# A two-helix minibinder against a Shewanella LprI-like domain

A tyrosine of the target stood at the heart of this binding site, with aromatic and polar side chains of the starting binder gathered around its ring. The target was the lysozyme inhibitor LprI-like N-terminal domain-containing protein from Shewanella, and the binder was a 63-residue minibinder. All structures and binding effects reported here were predicted, and none were measured.

Target sequence: MRKFKMLVLLLFSFTAMAEDDSKQLKKEWNETCRNATSYKHGNYCLLKLEEKAVVLLDKKYQTLLEYLKKPDKDRLVDAQNKWIKYVTADCLFYSPTSKEGDYSYTYNVGCRLTHKLQRLEKLEDYNFGKGCNGCSW

Starting binder: MITKSDKKLFDLAFELAQKASAAQSEASFDPEMKKALRAIKKVLFKLQDIYYDLEEKEKKEKQ

The predicted pose of the binder on its target:
């Protein structure tokens, strides 16, 4: 009993030290891109983070698709495609790329990055194989 | 030393990276088109990395 409680605390501590990719990228955003010395340098930093987010999101999405069977696979594909269209529309409303100036570019990529990190976090929350009340997967 | 040509190349790389990243976000692409977009972005990022390295060296030389 006492040894079991100590083992449980150690296991809990180890799992609490693991970070999701979305949390790691949010940390990199806050620690590096906010310290940029020019507007274009800050925008460049955001574009590199967005590419990292795109790669991780694609990887996670494909991993989920490989696990899923129809019709759940088709539902995730449909949701992802609609999410892409939503983000595009939302970020055009937030900061139209047709306006001149470095600020509109930075706000637009920031909007896309925010959405991609939120989506990555959502996909990370799926816990396939561990049970889910009312889920088909 | 940063030349006028270096600045022009950086400005082009900046503009193309904006457009490429926006286009990549707007739709699902054929897998080969996605590969091409990522390859293009990698080159554009490299050019911007080189420019900022030159800028940093120039700042240190003026101190």
């Amino acid at each position: 009993m006492r040894k079991f409680k100590m083992l449980v605390l150690l296991l809990f501590s180890f799992t609490a030290m693991a970070e999701d990719d979305s949390k790691q990228l949010k940390k990199e955003w806050n620690e590096t891109c906010r310290n940029a010395t020019s507007y274009k340098h800050g925008n460049y930093c955001l574009l590199k983070l967005e590419e990292k987010a795109v790669v991780l999101l694609d990887k996670k999405y494909q991993t989920l698709l490989e696990y899923l069977k129809k019709p759940d696979k088709d539902r995730l594909v449909d949701a992802q495609n609609k999410w892409i269209k939503y983000v595009t529309a939302d970020c055009l409303f937030y900061s139209p790329t047709s306006k001149e100036g470095d600020y509109s570019y930075t706000y637009n990529v920031g909007c896309r990055l925010t959405h991609k990190l939120q989506r990555l976090e959502k996909l990370e929350d799926y816990n396939f194989g561990k049970g889910c009340n009312g889920c088909s997967w | 030393m940063i030349t006028k040509s270096d600045k022009k190349l950086f400005d082009l790389a900046f503009e193309l990276a904006q457009k490429a990243s926006a286009a990549q976000s707007e739709a699902s692409f054929d897998p080969e088109m996605k590969k091409a977009l990522r390859a293009i972005k990698k080159v554009l990022f490299k050019l911007q990395d080189i420019y900022y390295d030159l800028e940093e060296k120039e700042k240190k030389e003026k101190q």

That tyrosine, target Y44, met F45, Q48, D49 and Y52 from the binder's helix 2. Binder helix 1 ran past target K40, N43 and Y105 toward a charged cluster of target E50, R112 and K116. Each mutant was compared with its parent, the best design up to that point, and its mutations were kept only if it improved on that parent.

## Helix 2 and the middle of helix 1

Mutant P31R showed a large drop in predicted affinity. Binder P31, at the start of helix 2, had made no lasting contact with the target, yet the arginine version could not be placed reliably. The contacts did not explain this, although proline may have helped shape the turn between the helices.

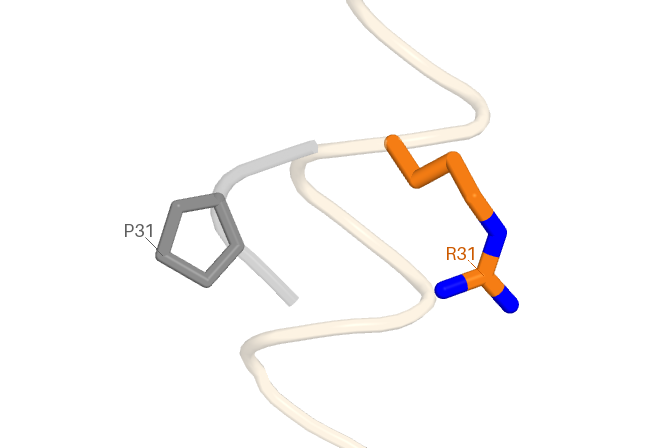
P31R overlaid on the parent's pose, with no target residue near enough to draw; close-ups show old side chains in gray, new ones in orange and target residues in blue. Each close-up shows one of several predicted models, with close polar atoms joined by dashes; a bond that most other predictions lack is treated as absent in the text.

With Y52F, predicted binding came out stronger than for the parent. Binder Y52 in helix 2 had rested against target H41 and Y44 and hydrogen-bonded to the H41 backbone. Phenylalanine gave up the bond but kept the packing, suggesting that the ring was the useful part and that the hydroxyl did not repay the cost of shedding water. This mutant became the parent.

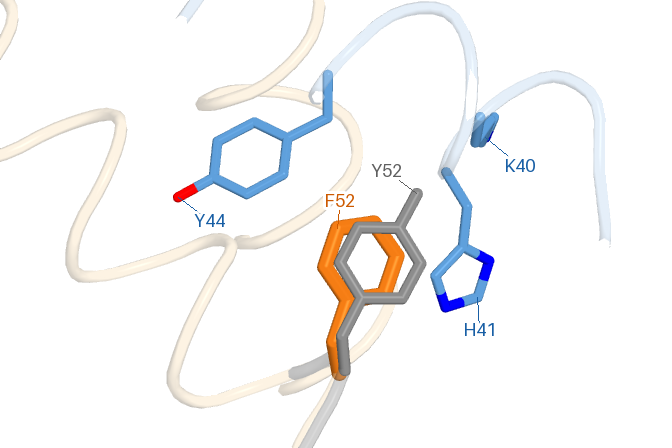
Y52F beside target K40, H41 and Y44.

Following A22V, the complex showed impaired binding in the model. Alanine in binder helix 1 had only grazed target R112, whereas valine leaned on target Y105. Binder S21 gained hydrogen bonds to target E50 and R112, and binder F29 reached target I84, but binder E15 lost its hold on Y105. In this parent, the rearrangement apparently cost more than it returned.

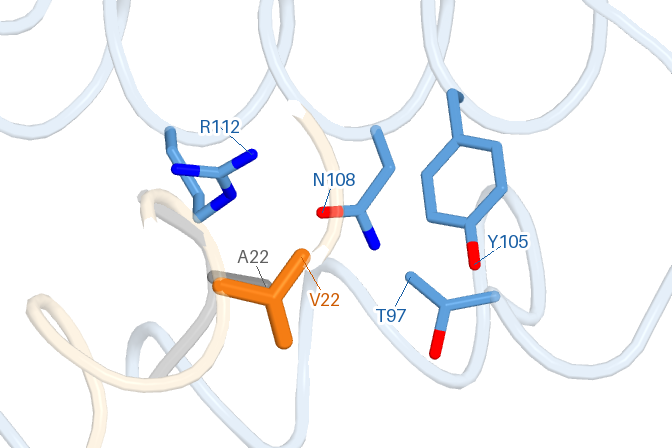
A22V among target T97, Y105, N108 and R112.

Introduced into the parent, F52T was a predicted setback. The short threonine scarcely reached target H41 and lost target Y44, and a new hydrogen bond from binder E55 to H41 did not compensate. Together with Y52F, this suggested that the position needed a large, nonpolar surface.

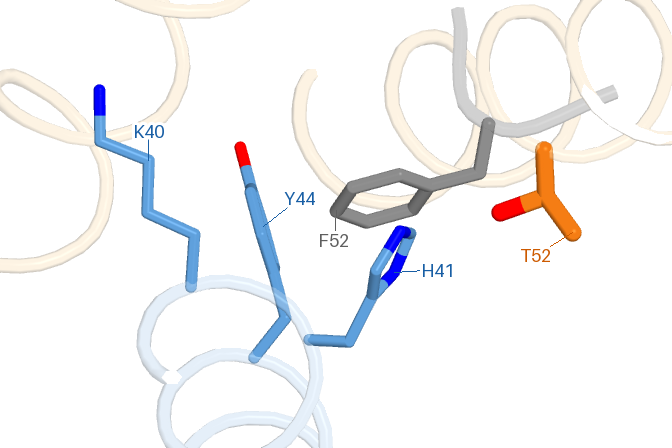
F52T with target K40, H41 and Y44.

D49N lowered the computed affinity. Asparagine in binder helix 2 still lay against target Y44 but lost the aspartate's hydrogen bond to it. A charged carboxylate is a stronger acceptor than an amide, which may have mattered here, particularly with the positive target K48 nearby.

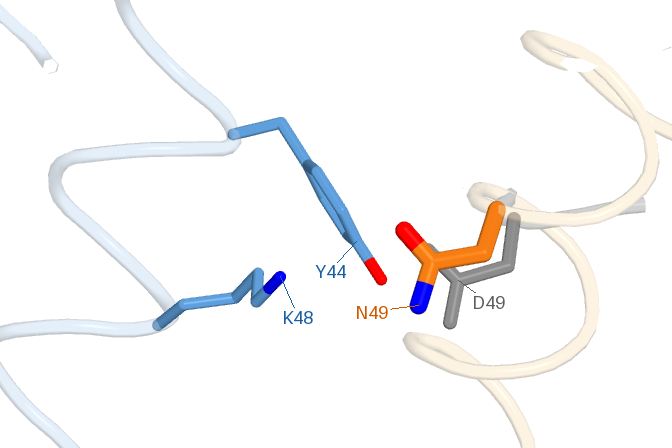
D49N next to target Y44 and K48.

The mutant combining A17W, A22N, Q24N and R38M fell far below the parent in predicted affinity, and no dependable binding arrangement emerged. In the parent, binder A17 and A22 had brushed target L47 and R112, respectively, binder Q24 had lain against target V54, and binder R38 had formed a salt bridge with target E51. Crowding by tryptophan and loss of the bridge were both plausible causes, but neither was isolated.

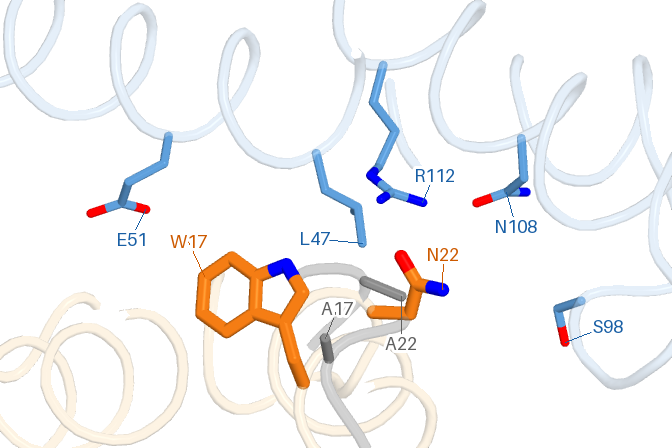
A22N and A17W overlaid on the parent's pose, with target L47, E51, S98, N108 and R112.

## Around target E50, E51 and L47

With K41E, modelled binding was weaker than for the parent. Binder K41 in helix 2 had formed a salt bridge with target E51, and glutamate instead brought a negative charge close to both target E50 and E51. Repulsion was the likely cause. Helix 1 contacts also shifted, with binder S25 releasing E50 and binder E15 releasing target Y105.

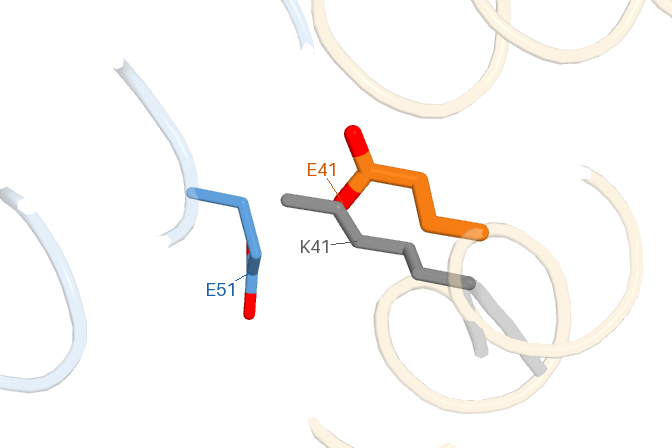
K41E facing target E51.

Following K41P, predicted binding was severely impaired, and the binder had no reliable position on the target. Proline removed the same salt bridge and, lacking a backbone amide hydrogen, probably distorted helix 2 as well. That would explain why it fared worse than the charge reversal.

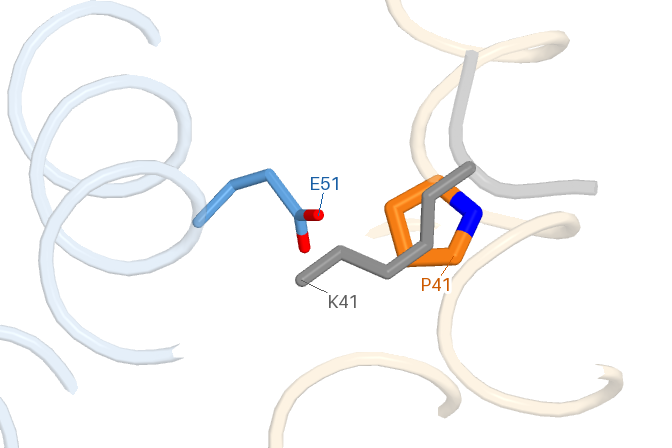
K41P with target E51.

Introduced together, Q18K, E26D, F45L and E55R were a setback for predicted binding. Binder F45 in helix 2 had spanned target Y44, L47, K48 and E51, whereas leucine retained only L47. Binder K18 traded the glutamine's hydrogen bond to target N43 for a salt bridge with target D102. Binder D26 largely withdrew from target T88, and binder R55, like its predecessor, hardly met target H41. The reduced packing at position 45 was a plausible but unseparated cause.

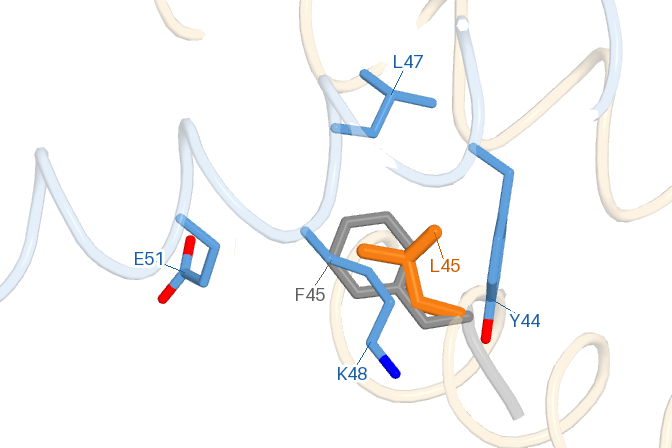
F45L against target Y44, L47, K48 and E51.

R38N reduced the predicted affinity. The shorter, neutral asparagine in binder helix 2 only skimmed target E51, so the arginine's salt bridge disappeared. Binder E26 gained contacts with target L92 and T97, while binder E15 and S25 lost interactions with target Y105 and E50, respectively. As at position 41, a long, positive side chain appeared to suit this acidic surface.

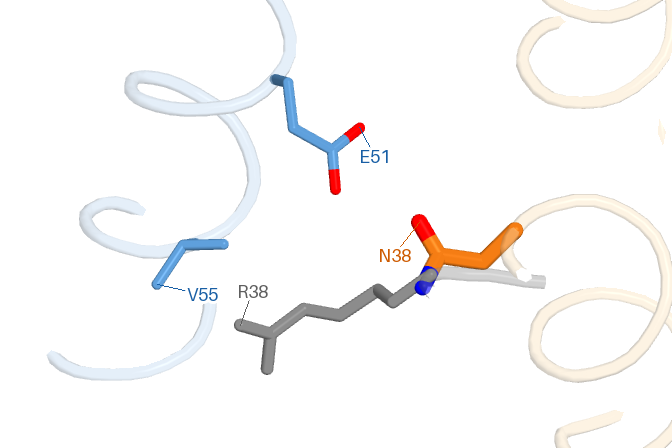
R38N near target E51 and V55.

## Helix 1 along target N43, Y105 and R112

The mutant carrying E15F, A17T, Q18A and K34I registered a fall in predicted affinity. Binder F15 and A18 both stayed against target Y105, but the hydrogen bonds from these positions to target Y105 and N43, respectively, were gone. Binder T17 settled against target L47, and binder I34 lost the lysine's faint contact with target D58. The missing polar bonds may have outweighed the added packing, though no single mutation could be blamed.

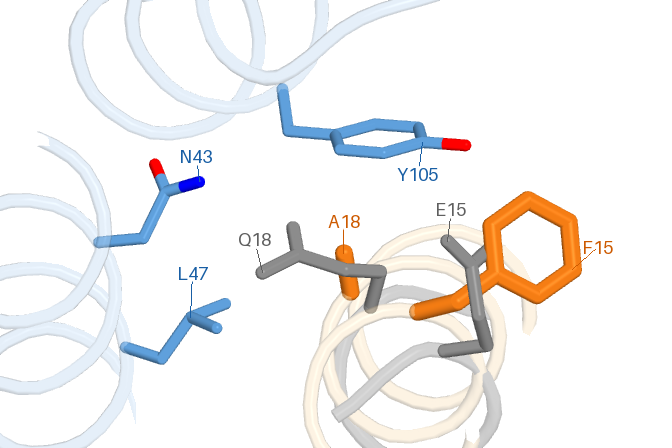
Q18A and E15F with target N43, L47 and Y105.

With S21K, predicted binding came out far weaker than for the parent, and the complex could not be modelled with confidence. Binder S21 in helix 1 had sat just within reach of target L47, E50 and R112. Lysine might have paired with E50, but it was probably too long for this space and may have been repelled by R112.

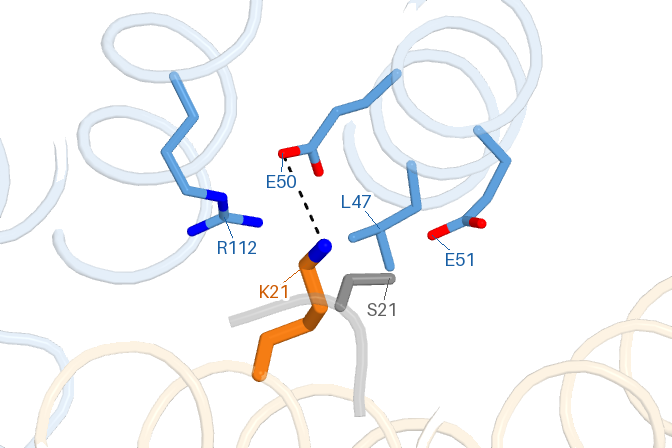
S21K among target L47, E50, E51 and R112.

Following Q18M, the complex showed poorer computed binding. Methionine kept the contact with target Y105 but could not reproduce the glutamine's hydrogen bond to target N43. Binder F14 also slipped from target K40, and binder E15 from Y105. This single mutation suggested that the amide helped hold helix 1 in place.

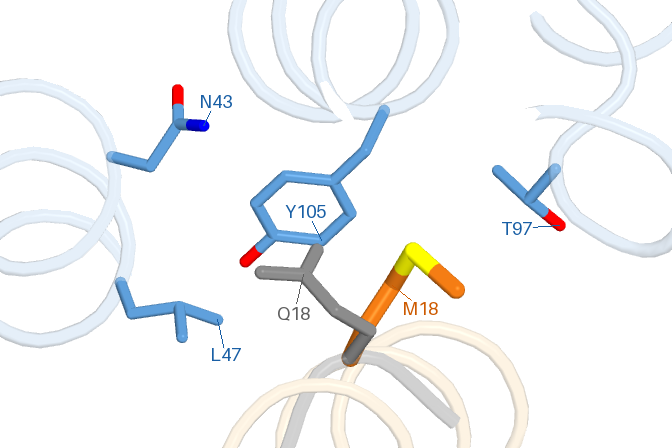
Q18M with target N43, L47, T97 and Y105.

Introduced as a set, Q18N, A22V, S25D and K34F improved predicted binding. Binder N18 preserved the bond to target N43 and the contact with Y105, and added packing against target L47. At binder position 25, serine's hydrogen bonds to target R112 and K116 became salt bridges, and the aspartate also met target I84, though it sat near the like-charged target E50. Binder V22 and F34 made only glancing contacts, and binder S21 gained hydrogen bonds to E50 and R112.

The salt bridges offered an attractive explanation, but credit belonged to the set, especially since A22V alone had been unfavorable. All four mutations passed into the new parent.

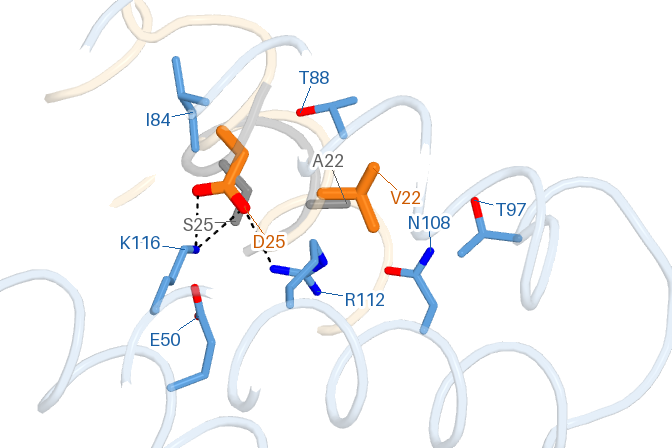
S25D and A22V with target E50, I84, T88, T97, N108, R112 and K116.

## The connecting loop and the flanks of the interface

The combination of E26Q, S28N, F29L and F45H lowered the modelled affinity. Binder Q26 and N28 preserved the contacts with target T88 and I84, respectively, while L29 in the binder's loop lost I84. Binder H45 kept its interactions with target Y44 but no longer covered target L47, K48 or E51. Narrower coverage at position 45 again accompanied a decline, although other mutations were again present.

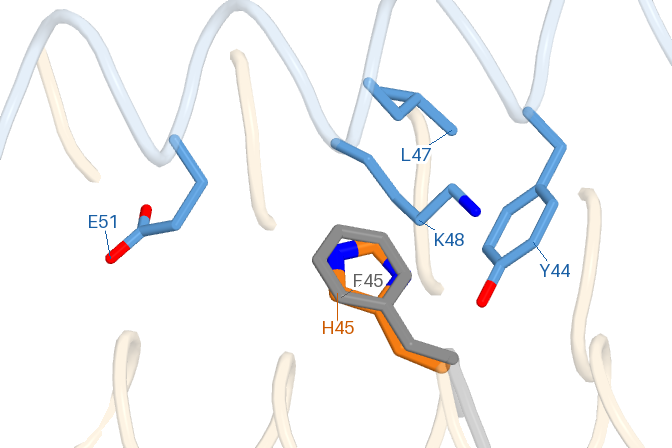
F45H beside target Y44, L47, K48 and E51.

Mutant F14L showed a rise in predicted affinity. Phenylalanine in binder helix 1 had contacted target Y39, K40, N43 and Y105, whereas leucine kept K40 and reached target Y44. Binder V22 now rested on Y105, and binder E26 left target T88. The smaller side chain may have let the helix seat more comfortably, despite touching less of the target itself. F14L was carried forward.

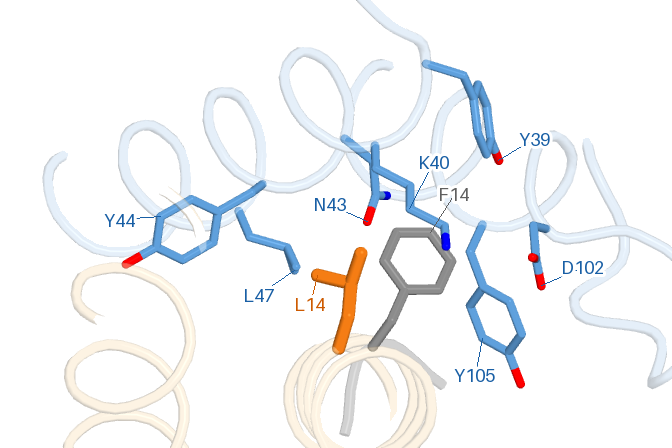
F14L among target Y39, K40, N43, Y44, L47, D102 and Y105.

With V43E, predicted binding was about equal to the parent's. Neither side chain at this position in binder helix 2 engaged the target consistently, which probably explained the tolerance for a new charge. Binder Q24 lost a hydrogen bond to target E51 without evident cost. The parent was retained.

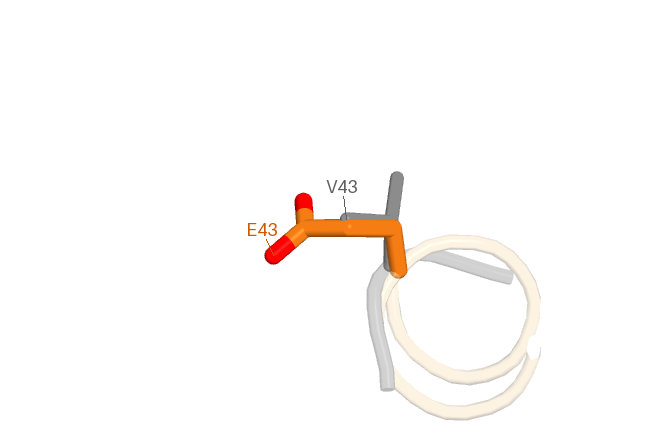
V43E, with no target residue close enough to be drawn.

Following F29Q, computed binding was essentially unchanged, and the parent again stood. Phenylalanine in the binder's loop had covered target N81, I84 and K85, while glutamine kept only N81. Binder V22 also lost target Y105. The loop's aromatic packing therefore seemed to contribute little.

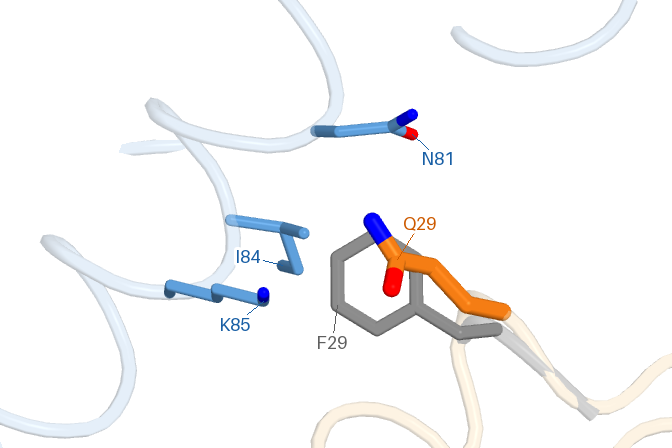
F29Q next to target N81, I84 and K85.

Introduced together, A17Q, N18M, D25E and E55L were a major setback for predicted binding. Binder M18 lay against target Y105 and V109 but lost the bond to target N43, and binder L55 lost the glutamate's bond to target H41. Binder Q17 pressed against target L47. Binder E25 kept the salt bridges to target R112 and K116 and added a hydrogen bond to target T88, still near target E50. The decline agreed with the earlier methionine at position 18, but its size could not be assigned to any one mutation.

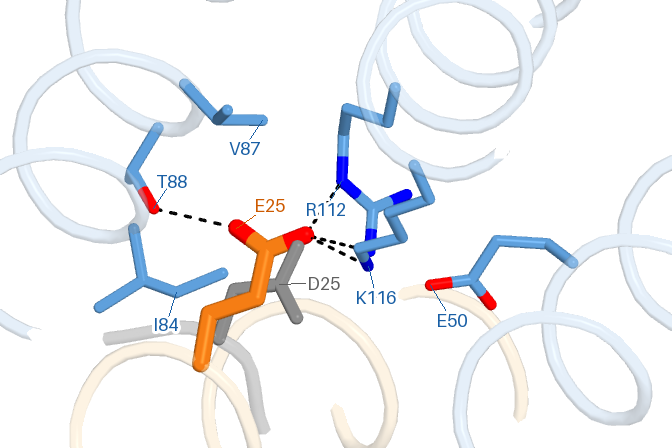
D25E with target E50, I84, V87, T88, R112 and K116.

## What the target wants from a binder

The best design carried F14L, Q18N, A22V, S25D, K34F and Y52F. Its interface was modelled with confidence, and its predicted binding was far better than that of the starting binder.

Final binder: MITKSDKKLFDLALELANKASVAQDEASFDPEMFKALRAIKKVLFKLQDIYFDLEEKEKKEKQ

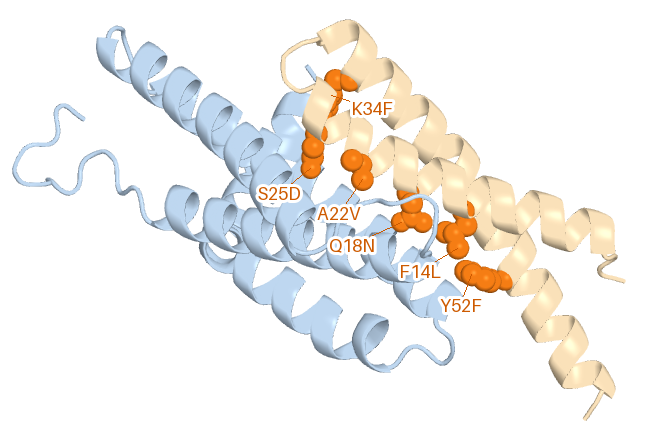
The whole final complex, with the target in pale blue, the binder in pale orange and side chains that differ from the start as orange spheres.

The predictions favored a largely nonpolar collar around target Y44, with leucine at binder position 14, phenylalanine at 52 and a hydrogen-bonding aspartate at 49. Phenylalanine at 45 gave the broadest coverage, though it was replaced only alongside other mutations. Target E50 and E51 were best met by long, positive side chains at binder positions 38 and 41. Along helix 1, the predictions favored an amide at 18 for target N43 and a small serine at 21. Aspartate at 25 complemented target R112 and K116, but its benefit was seen only in combination.

The predictions disfavored a negative charge or proline at binder position 41, lysine at 21, a nonpolar side chain at 18, a small one at 52, loss of charge at 38 or 49, and arginine in place of P31. Binder positions 29 and 43 each accepted a polar replacement with little predicted effect.